Interviewer: The surface this nanobody covers is a patch of helices, a neighbouring strand and loops on an HPr domain-containing protein from Eubacteriales.

The target sequence is: MLKKDVFFRTMSDIQNFNKIAFRCDYDVDLQQGKYLVDAKSIMGIFSMDVGKPLVLVLHTEEEEELLKFQDYFKEEIEG

The starting nanobody is: QVQLVESGGGLVQAGGSLRLSCAASGRTSDIAVMGWFRRAPGKEREFVATINFITGRRFYTDSVKGRFTISRDHAKNTVSLQMNSLRPEDTAVYYCAAFTVYYRGGTLETEEYWGQGTRVTVSA

The two are predicted to dock like this:
Amino acid sequence: MLKKDVFFRTMSDIQNFNKIAFRCDYDVDLQQGKYLVDAKSIMGIFSMDVGKPLVLVLHTEEEEELLKFQDYFKEEIEG
Amino acid sequence: QVQLVESGGGLVQAGGSLRLSCAASGRTSDIAVMGWFRRAPGKEREFVATINFITGRRFYTDSVKGRFTISRDHAKNTVSLQMNSLRPEDTAVYYCAAFTVYYRGGTLETEEYWGQGTRVTVSA
């Protein structure tokens, strides 16, 4: 599994992130503390505190798959 | 289980207003978020608005910002969507949705529930 910190700035970020996750052939989760939801479920994403950082979890060994989500990486936001 | 019943749909002229309501019943204490989606003829279902029951945060799709307002009556487990300045492109079947979160055997379990929908038609 691959993990990366992410942060959503706008509603467009959330919708676009969800579309990318939906197209993945593997499971995609978002984690916040002990709270883990299926990122392919937009209702699941909205159940989290999305105004704060989340952990993206990709159920794949292909490290290049993280690049699909690079627009949402917390480190690029630097705030 | 959770059951969702939408109401308030109908026919309205462009520029008009409607208020949709969604009542939740059953095991409602586990609801973490409720929201509205819509499906226009020949199109995929799209997100409209949500309200998070834990944080109070609301989200709207861009095309409805400033026109639609989601609100919650916590005591009645009811969520409403006030739709103002309606446009013909808002014509759709509107669905209420709920997302539940609960522990079972040490595992956090989640479930989605959907209503049957209420039709909104906005005439030019």

Numbering runs sequentially along each chain, without an antibody scheme. How are the designs judged?

Designer: Every structure and binding verdict here comes from computation, not measurement. Each design makes substitutions in the reference, meaning the best binder so far, and replaces it only if predicted to bind better.

Interviewer: What is the expected binding outcome of Thr50Asp/Arg57Lys, in CDR2?

Designer: Probably greatly diminished binding. In the reference, Thr50 rests against target Phe46, while Arg57 grazes target Asp49, Val50 and Gly51. The variant cannot be placed reliably. Burying a carboxylate beside an aromatic ring may be costly, but the two substitutions are not separated.

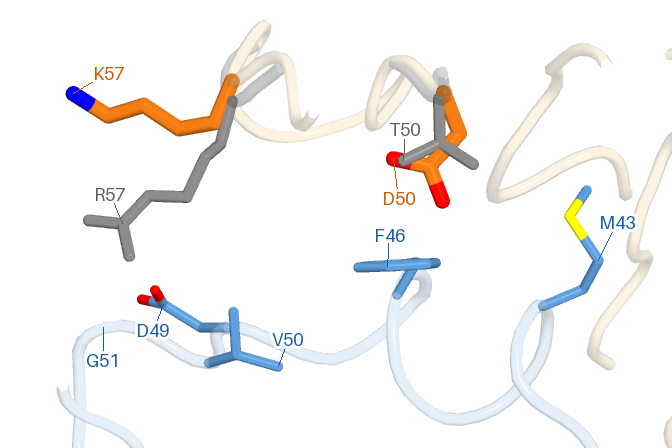
Thr50Asp/Arg57Lys laid onto the reference pose near target Phe46, Asp49 and Val50, with old side chains gray, new ones orange and target residues blue. In every panel, a dashed line is a polar contact in that particular model; the discussion ignores those that don't recur across predictions.

Interviewer: Briefly, Val101Leu in CDR3 and binding?

Designer: No predicted effect. Val101 has no consistent contact, and the longer leucine only brushes target Tyr35, Val37 and Ser47, apparently too lightly to matter.

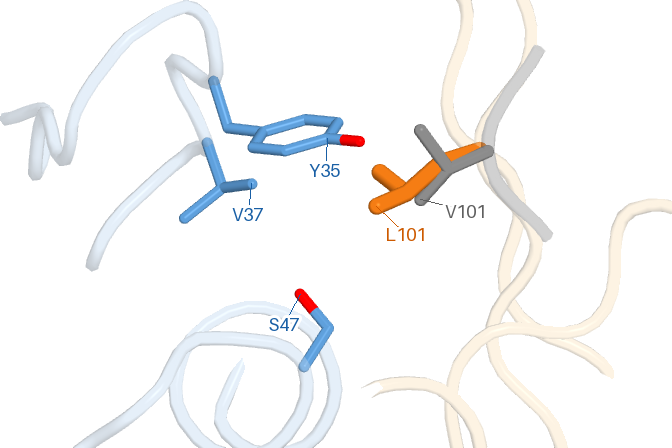
Val101Leu beside target Tyr35, Val37 and Ser47.

Interviewer: Does Asn52Thr, in CDR2, represent an improvement?

Designer: No, modelled binding is neither better nor worse. Asn52 hydrogen-bonds to the backbone of target Phe46 and Ser47. Threonine keeps the first bond and packs against Ser47 instead, while binder Trp114 gains contact with target Met43, perhaps evening the trade.

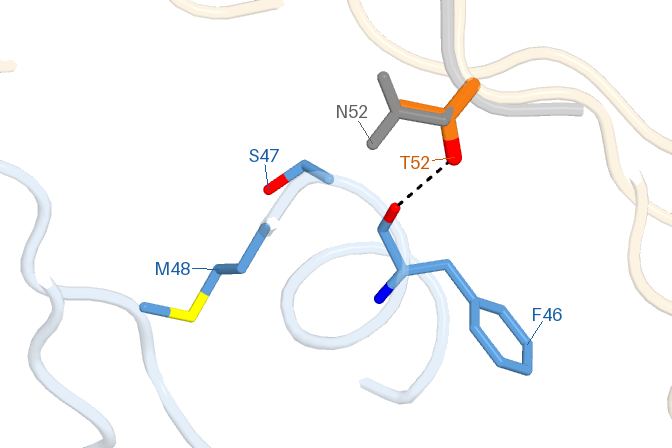
Asn52Thr beside target Phe46, Ser47 and Met48.

Interviewer: Is Ala97Gln/Glu112Ser, in CDR3, likely to make the binder stickier?

Designer: No, it is predicted to be less sticky. Ala97 sits against target Met43 and Glu112 hydrogen-bonds to target Ser41, whereas the variant has no dependable placement. Glutamine may crowd the methionine, or serine may be too short to keep the bond.

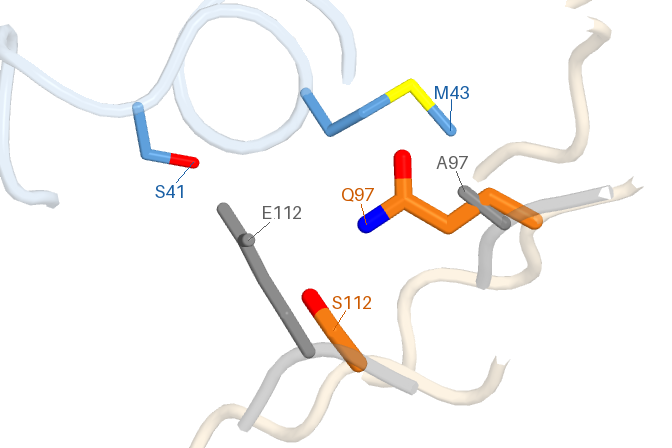
Ala97Gln/Glu112Ser beside target Ser41 and Met43.

Interviewer: Is Val101Met tolerated without loss of affinity?

Designer: Yes, with predicted affinity unchanged. The flexible methionine reaches target Tyr35, which valine does not, but that contact seems insufficient by itself. The starting design remains the reference.

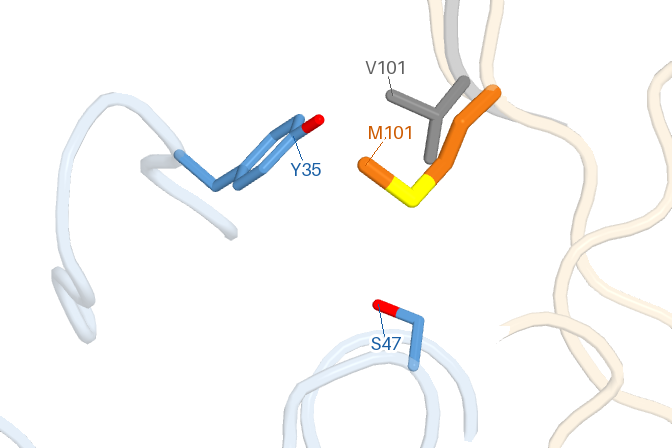
Val101Met beside target Tyr35 and Ser47.

Interviewer: In which direction does Val101Arg/Tyr103Phe, in CDR3, push binding?

Designer: Upward in the prediction, making this the new reference. Unlike valine, Arg101 lies against target Tyr35 and Ser47, hydrogen-bonding to both the backbone and side chain of the serine. Tyr103 only skims target Lys34, whereas Phe103 packs against Lys34 and Tyr35. Arginine offers reach and hydrogen-bond donors, and phenylalanine a less polar ring, but this design cannot divide the credit.

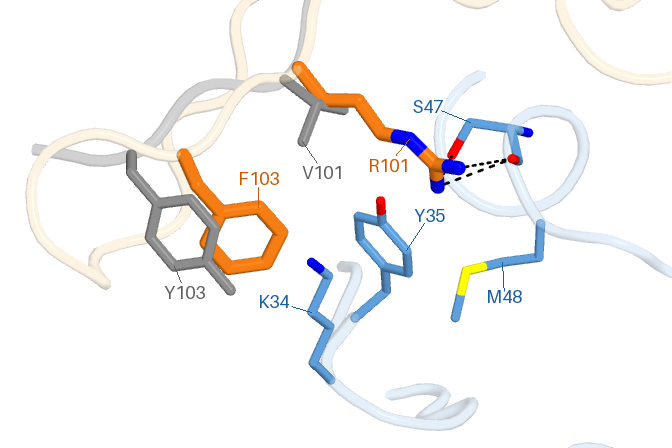
Val101Arg/Tyr103Phe beside target Lys34, Tyr35 and Ser47.

Interviewer: What outcome is expected from Thr50Asn, in CDR2?

Designer: Probably unchanged binding. Both side chains rest on target Phe46, suggesting that another small, neutral residue can do this job. Threonine stays.

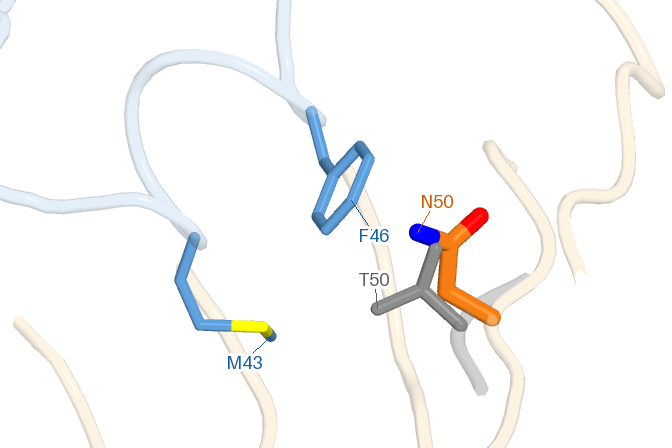
Thr50Asn beside target Met43 and Phe46.

Interviewer: In brief, what does Leu108Tyr in CDR3 do to binding?

Designer: Nothing appreciable, as computed. Tyrosine covers target Tyr35 and Leu36 just as leucine does, so the larger ring finds no new partner.

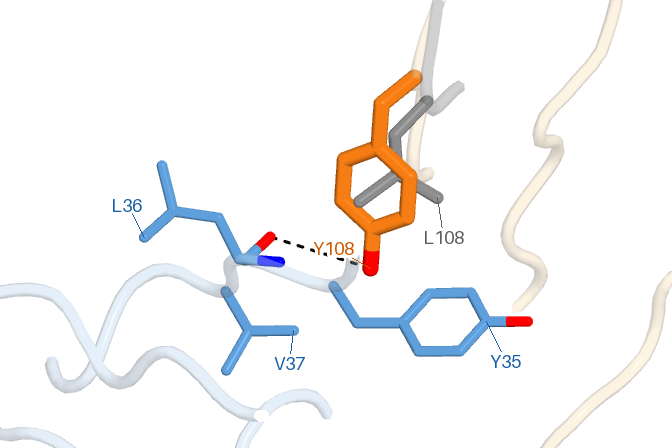
Leu108Tyr beside target Tyr35, Leu36 and Val37.

Interviewer: Is Phe59Tyr, in CDR2, an improvement?

Designer: No, predicted binding is about level. The ring keeps its contacts with target Met11, Phe46 and Val50, but loses target Ile14. The added hydroxyl makes no hydrogen bond to this nonpolar patch.

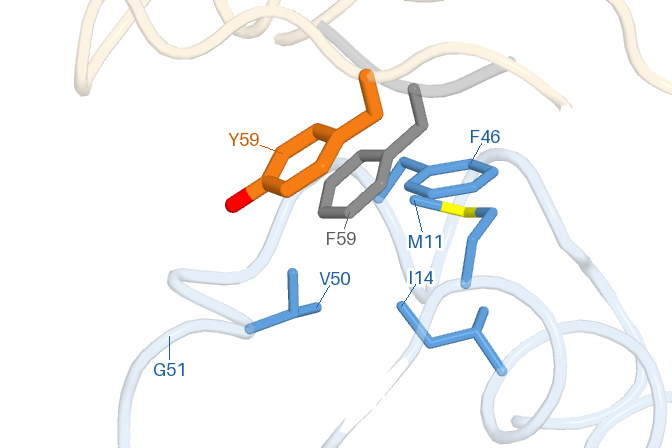
Phe59Tyr beside target Met11, Ile14, Phe46 and Val50.

Interviewer: Is Arg101Ala/Glu112Asp likely to make the binder stickier?

Designer: No, it is predicted to be less sticky. Ala101 still touches target Tyr35 but gives up arginine's packing and hydrogen bonds at target Ser47. Asp112 preserves the bond to target Ser41, and binder Phe59 loses target Ile14. The contacts point toward the missing arginine, though neither substitution is isolated.

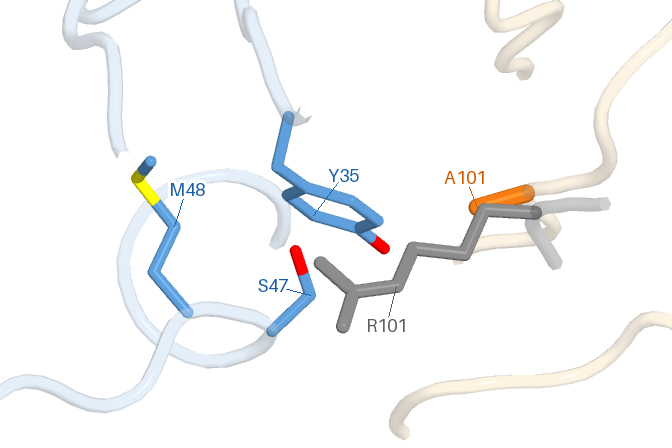
Arg101Ala beside target Tyr35, Ser47 and Met48.

Interviewer: Is Phe103Asp tolerated without loss of affinity?

Designer: No, predicted affinity falls. The ring's packing against target Lys34 and Tyr35 shrinks to a glancing contact with the lysine, with no salt bridge. Binder Phe59 also loses target Ile14. In this reference, the opposite charge apparently does not compensate for lost packing.

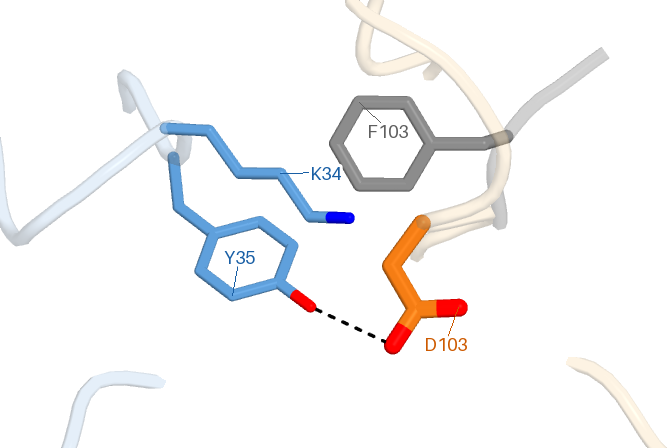
Phe103Asp beside target Lys34 and Tyr35.

Interviewer: Which way does Leu108Arg push binding?

Designer: Downward, as modelled. Leucine lies on target Tyr35 and Leu36. Arginine leaves Tyr35, runs along target Leu36, Val37 and Asp38, and forms salt bridges with target Asp27, Asp29 and Asp38. These attractive contacts do not explain the decline, although stripping water from charged groups can cost more than pairing them returns.

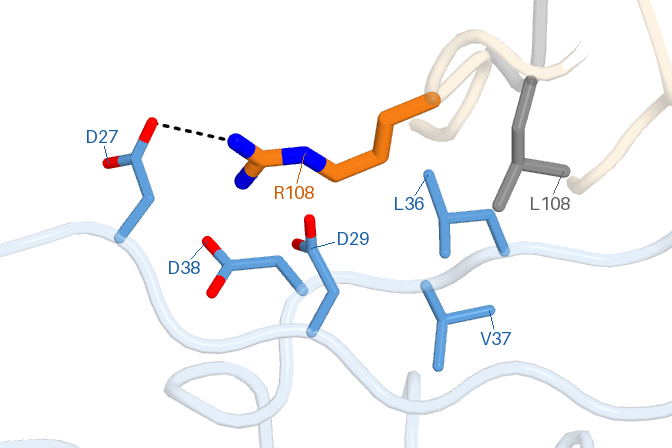
Leu108Arg near target Asp27, Asp29, Leu36 and Asp38, with the old binder laid onto the new pose.

Interviewer: What is the expected outcome of Arg101Asn?

Designer: Probably diminished binding, so arginine is kept. Asparagine only grazes target Tyr35 and Ser47, losing arginine's packing and hydrogen bonds. Polarity without reach seems inadequate.

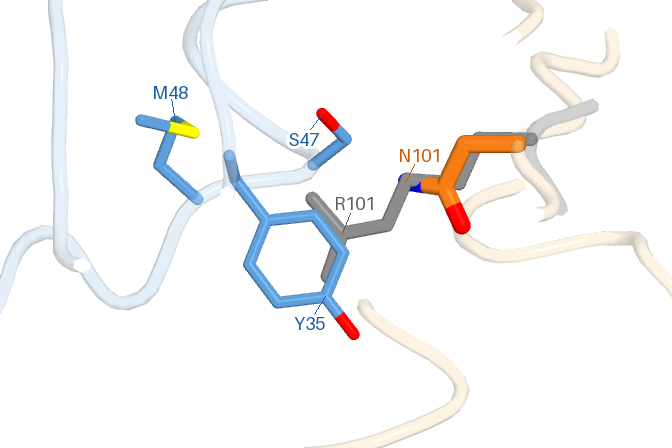
Arg101Asn beside target Tyr35, Ser47 and Met48.

Interviewer: Briefly, Phe99Gly in CDR3 and binding?

Designer: Improves it in the prediction, so the reference becomes Phe99Gly/Val101Arg/Tyr103Phe. Phe99 covers target Met43, Gly44 and Ser47, while glycine scarcely reaches Met43. The binder shifts: the backbone of its Phe47 hydrogen-bonds to target Gln15, and its Glu112 gains packing and a hydrogen bond to the backbone at target Met43. In exchange, binder Phe59 loses target Ile14 and Phe46, and binder Arg101 loses its bond to the target Ser47 backbone. Removing the ring plausibly lets the whole binder settle better.

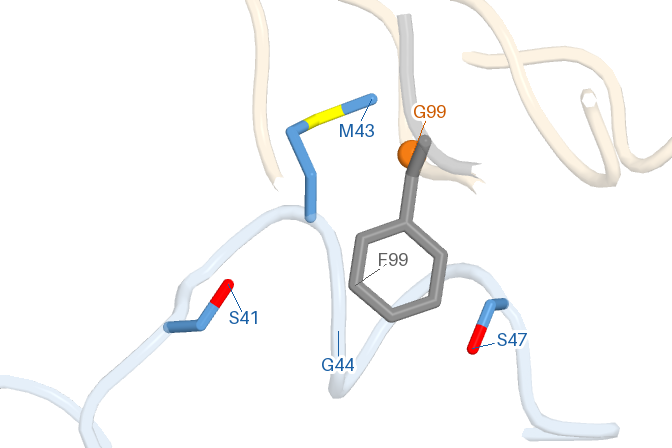
Phe99Gly beside target Ser41, Met43, Gly44 and Ser47.

Interviewer: Does Leu108Lys represent an improvement in binding?

Designer: Yes, a predicted improvement, so lysine is carried forward. Leucine touches target Tyr35, while lysine has no persistent partner. The gains lie elsewhere: binder Phe103 packs against target Lys34, and binder Thr110 hydrogen-bonds to the target Asp38 backbone. The benefit may come from how the loop settles.

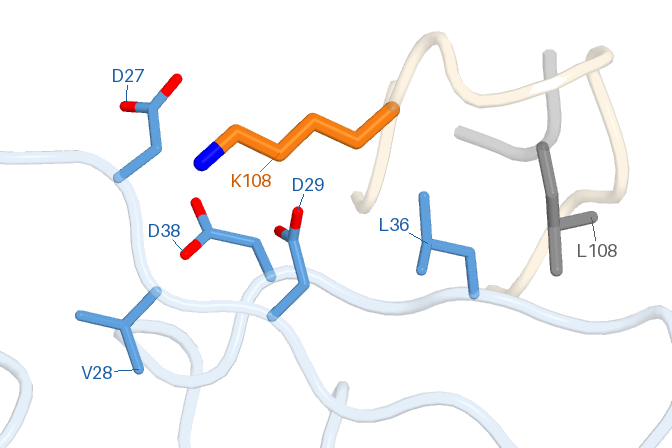
Leu108Lys near target Asp27, Asp29, Leu36 and Asp38, with the old binder laid onto the new pose.

Interviewer: Is Gly99Phe likely to make the binder stickier?

Designer: No, it is expected to be far less sticky. The ring regains target Met43, Gly44 and Ser47, but binder Glu44 loses its salt bridge to target Lys19, and binder Phe47 no longer packs against target Gln15. Separating the like charges of binder Arg57 and target Lys52 apparently does not compensate. The ring may prop the framework away.

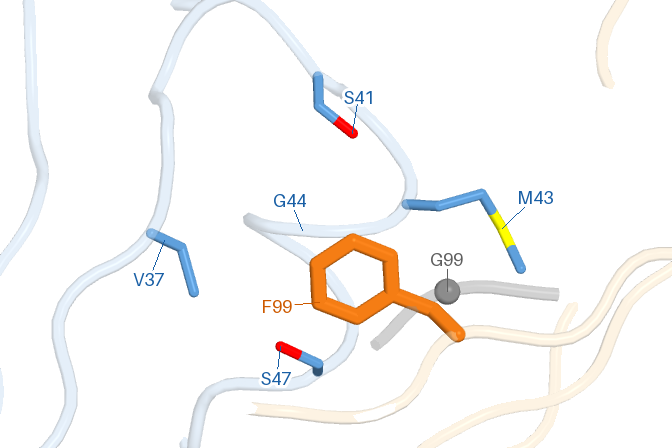
Gly99Phe beside target Met43, Gly44 and Ser47.

Interviewer: Is Phe103Asp tolerated in this reference?

Designer: Yes, with computed affinity unchanged, so phenylalanine stays. Packing against target Lys34 and Tyr35 dwindles to a faint touch on Tyr35. The contacts do not explain why this now costs nothing, but the ring's value seems to depend on the surrounding design.

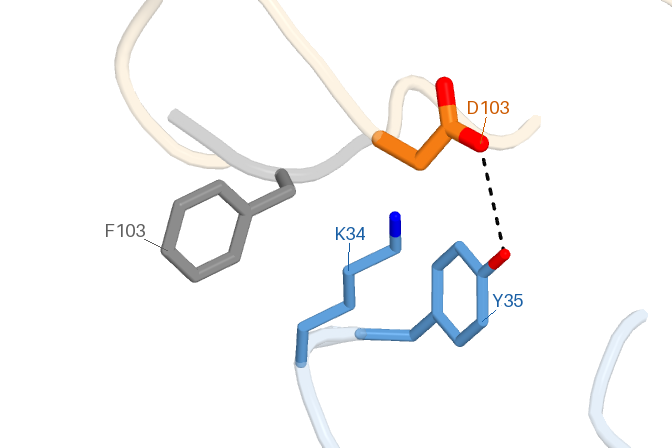
Phe103Asp beside target Lys34 and Tyr35.

Interviewer: In which direction does Phe59Met/Gly99Phe push binding?

Designer: Downward, by prediction. Met59 keeps target Met11 and trades Val50 for Ile14 and Phe46. Phe99 again covers target Met43, Gly44 and Ser47, with the same framework losses and like-charge separation as before. Since Gly99Phe is harmful alone, it is the likelier cause.

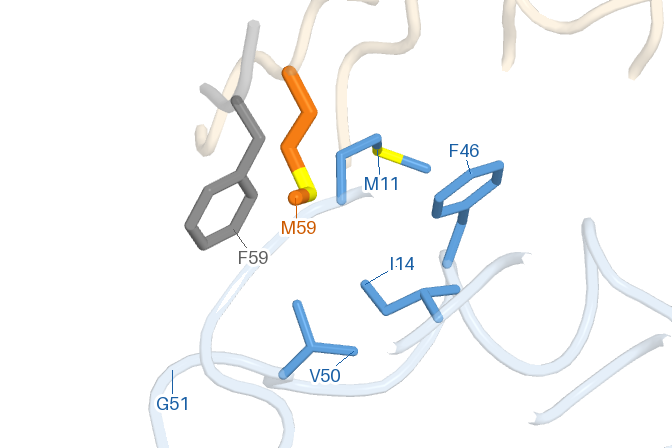
Phe59Met beside target Met11, Ile14, Phe46 and Val50.

Interviewer: What is the expected outcome of Val33Ile, in CDR1?

Designer: Probably greatly diminished binding. Both residues meet target Met43, Phe46 and Ser47, so the contacts give no explanation. The site may be too snug for an extra carbon.

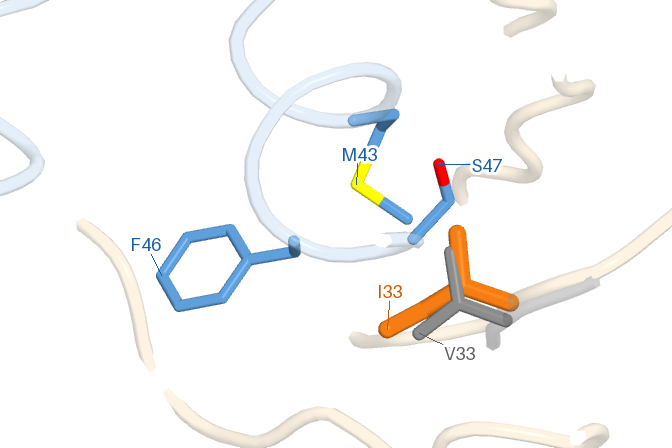
Val33Ile beside target Met43, Phe46 and Ser47.

Interviewer: Which design is best overall?

Designer: Phe99Gly/Val101Arg/Tyr103Phe/Leu108Lys. It is predicted to bind far better than the start, with moderate confidence in its interface.

Its sequence is: QVQLVESGGGLVQAGGSLRLSCAASGRTSDIAVMGWFRRAPGKEREFVATINFITGRRFYTDSVKGRFTISRDHAKNTVSLQMNSLRPEDTAVYYCAAGTRYFRGGTKETEEYWGQGTRVTVSA

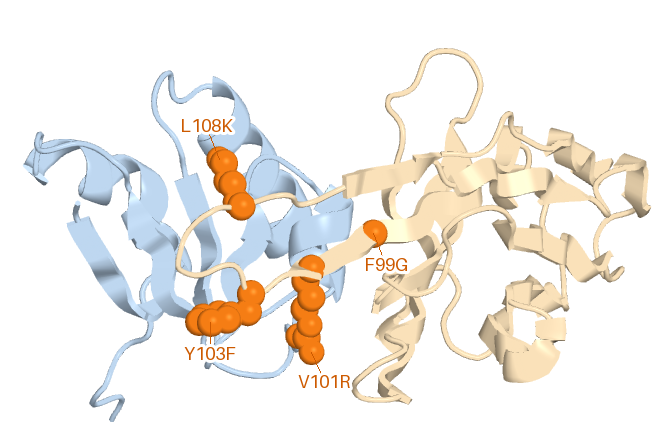
The final complex, with the target pale blue, the binder pale orange and side chains that differ from the start as orange spheres.

Interviewer: What does this target want from a binder?

Designer: The predictions favor a close, largely nonpolar fit around target Ile42, Met43 and Phe46, supplied by binder Val33, Phe37, Phe47, Ala97 and Trp114, with a small neutral residue at 50 and glycine at 99. Around that core, they favor hydrogen bonds from binder Asn52 and the long Arg101 to the target Ser47 region, from Glu112 to target Ser41 and nearby backbone, and from Thr110 to the target Asp38 backbone. Binder Glu44 and Arg57 add salt bridges to target Lys19 and Asp49, respectively.

Binder position 59 accepts either phenylalanine or tyrosine, the need for a ring at 103 depends on context, and lysine at 108 appears to help indirectly. The predictions disfavor extra bulk at 33, phenylalanine at 99, short replacements for Arg101, arginine at 108 and possibly a charge at 50. They favor a binder that sits well as a whole, even when one side chain gives up contacts.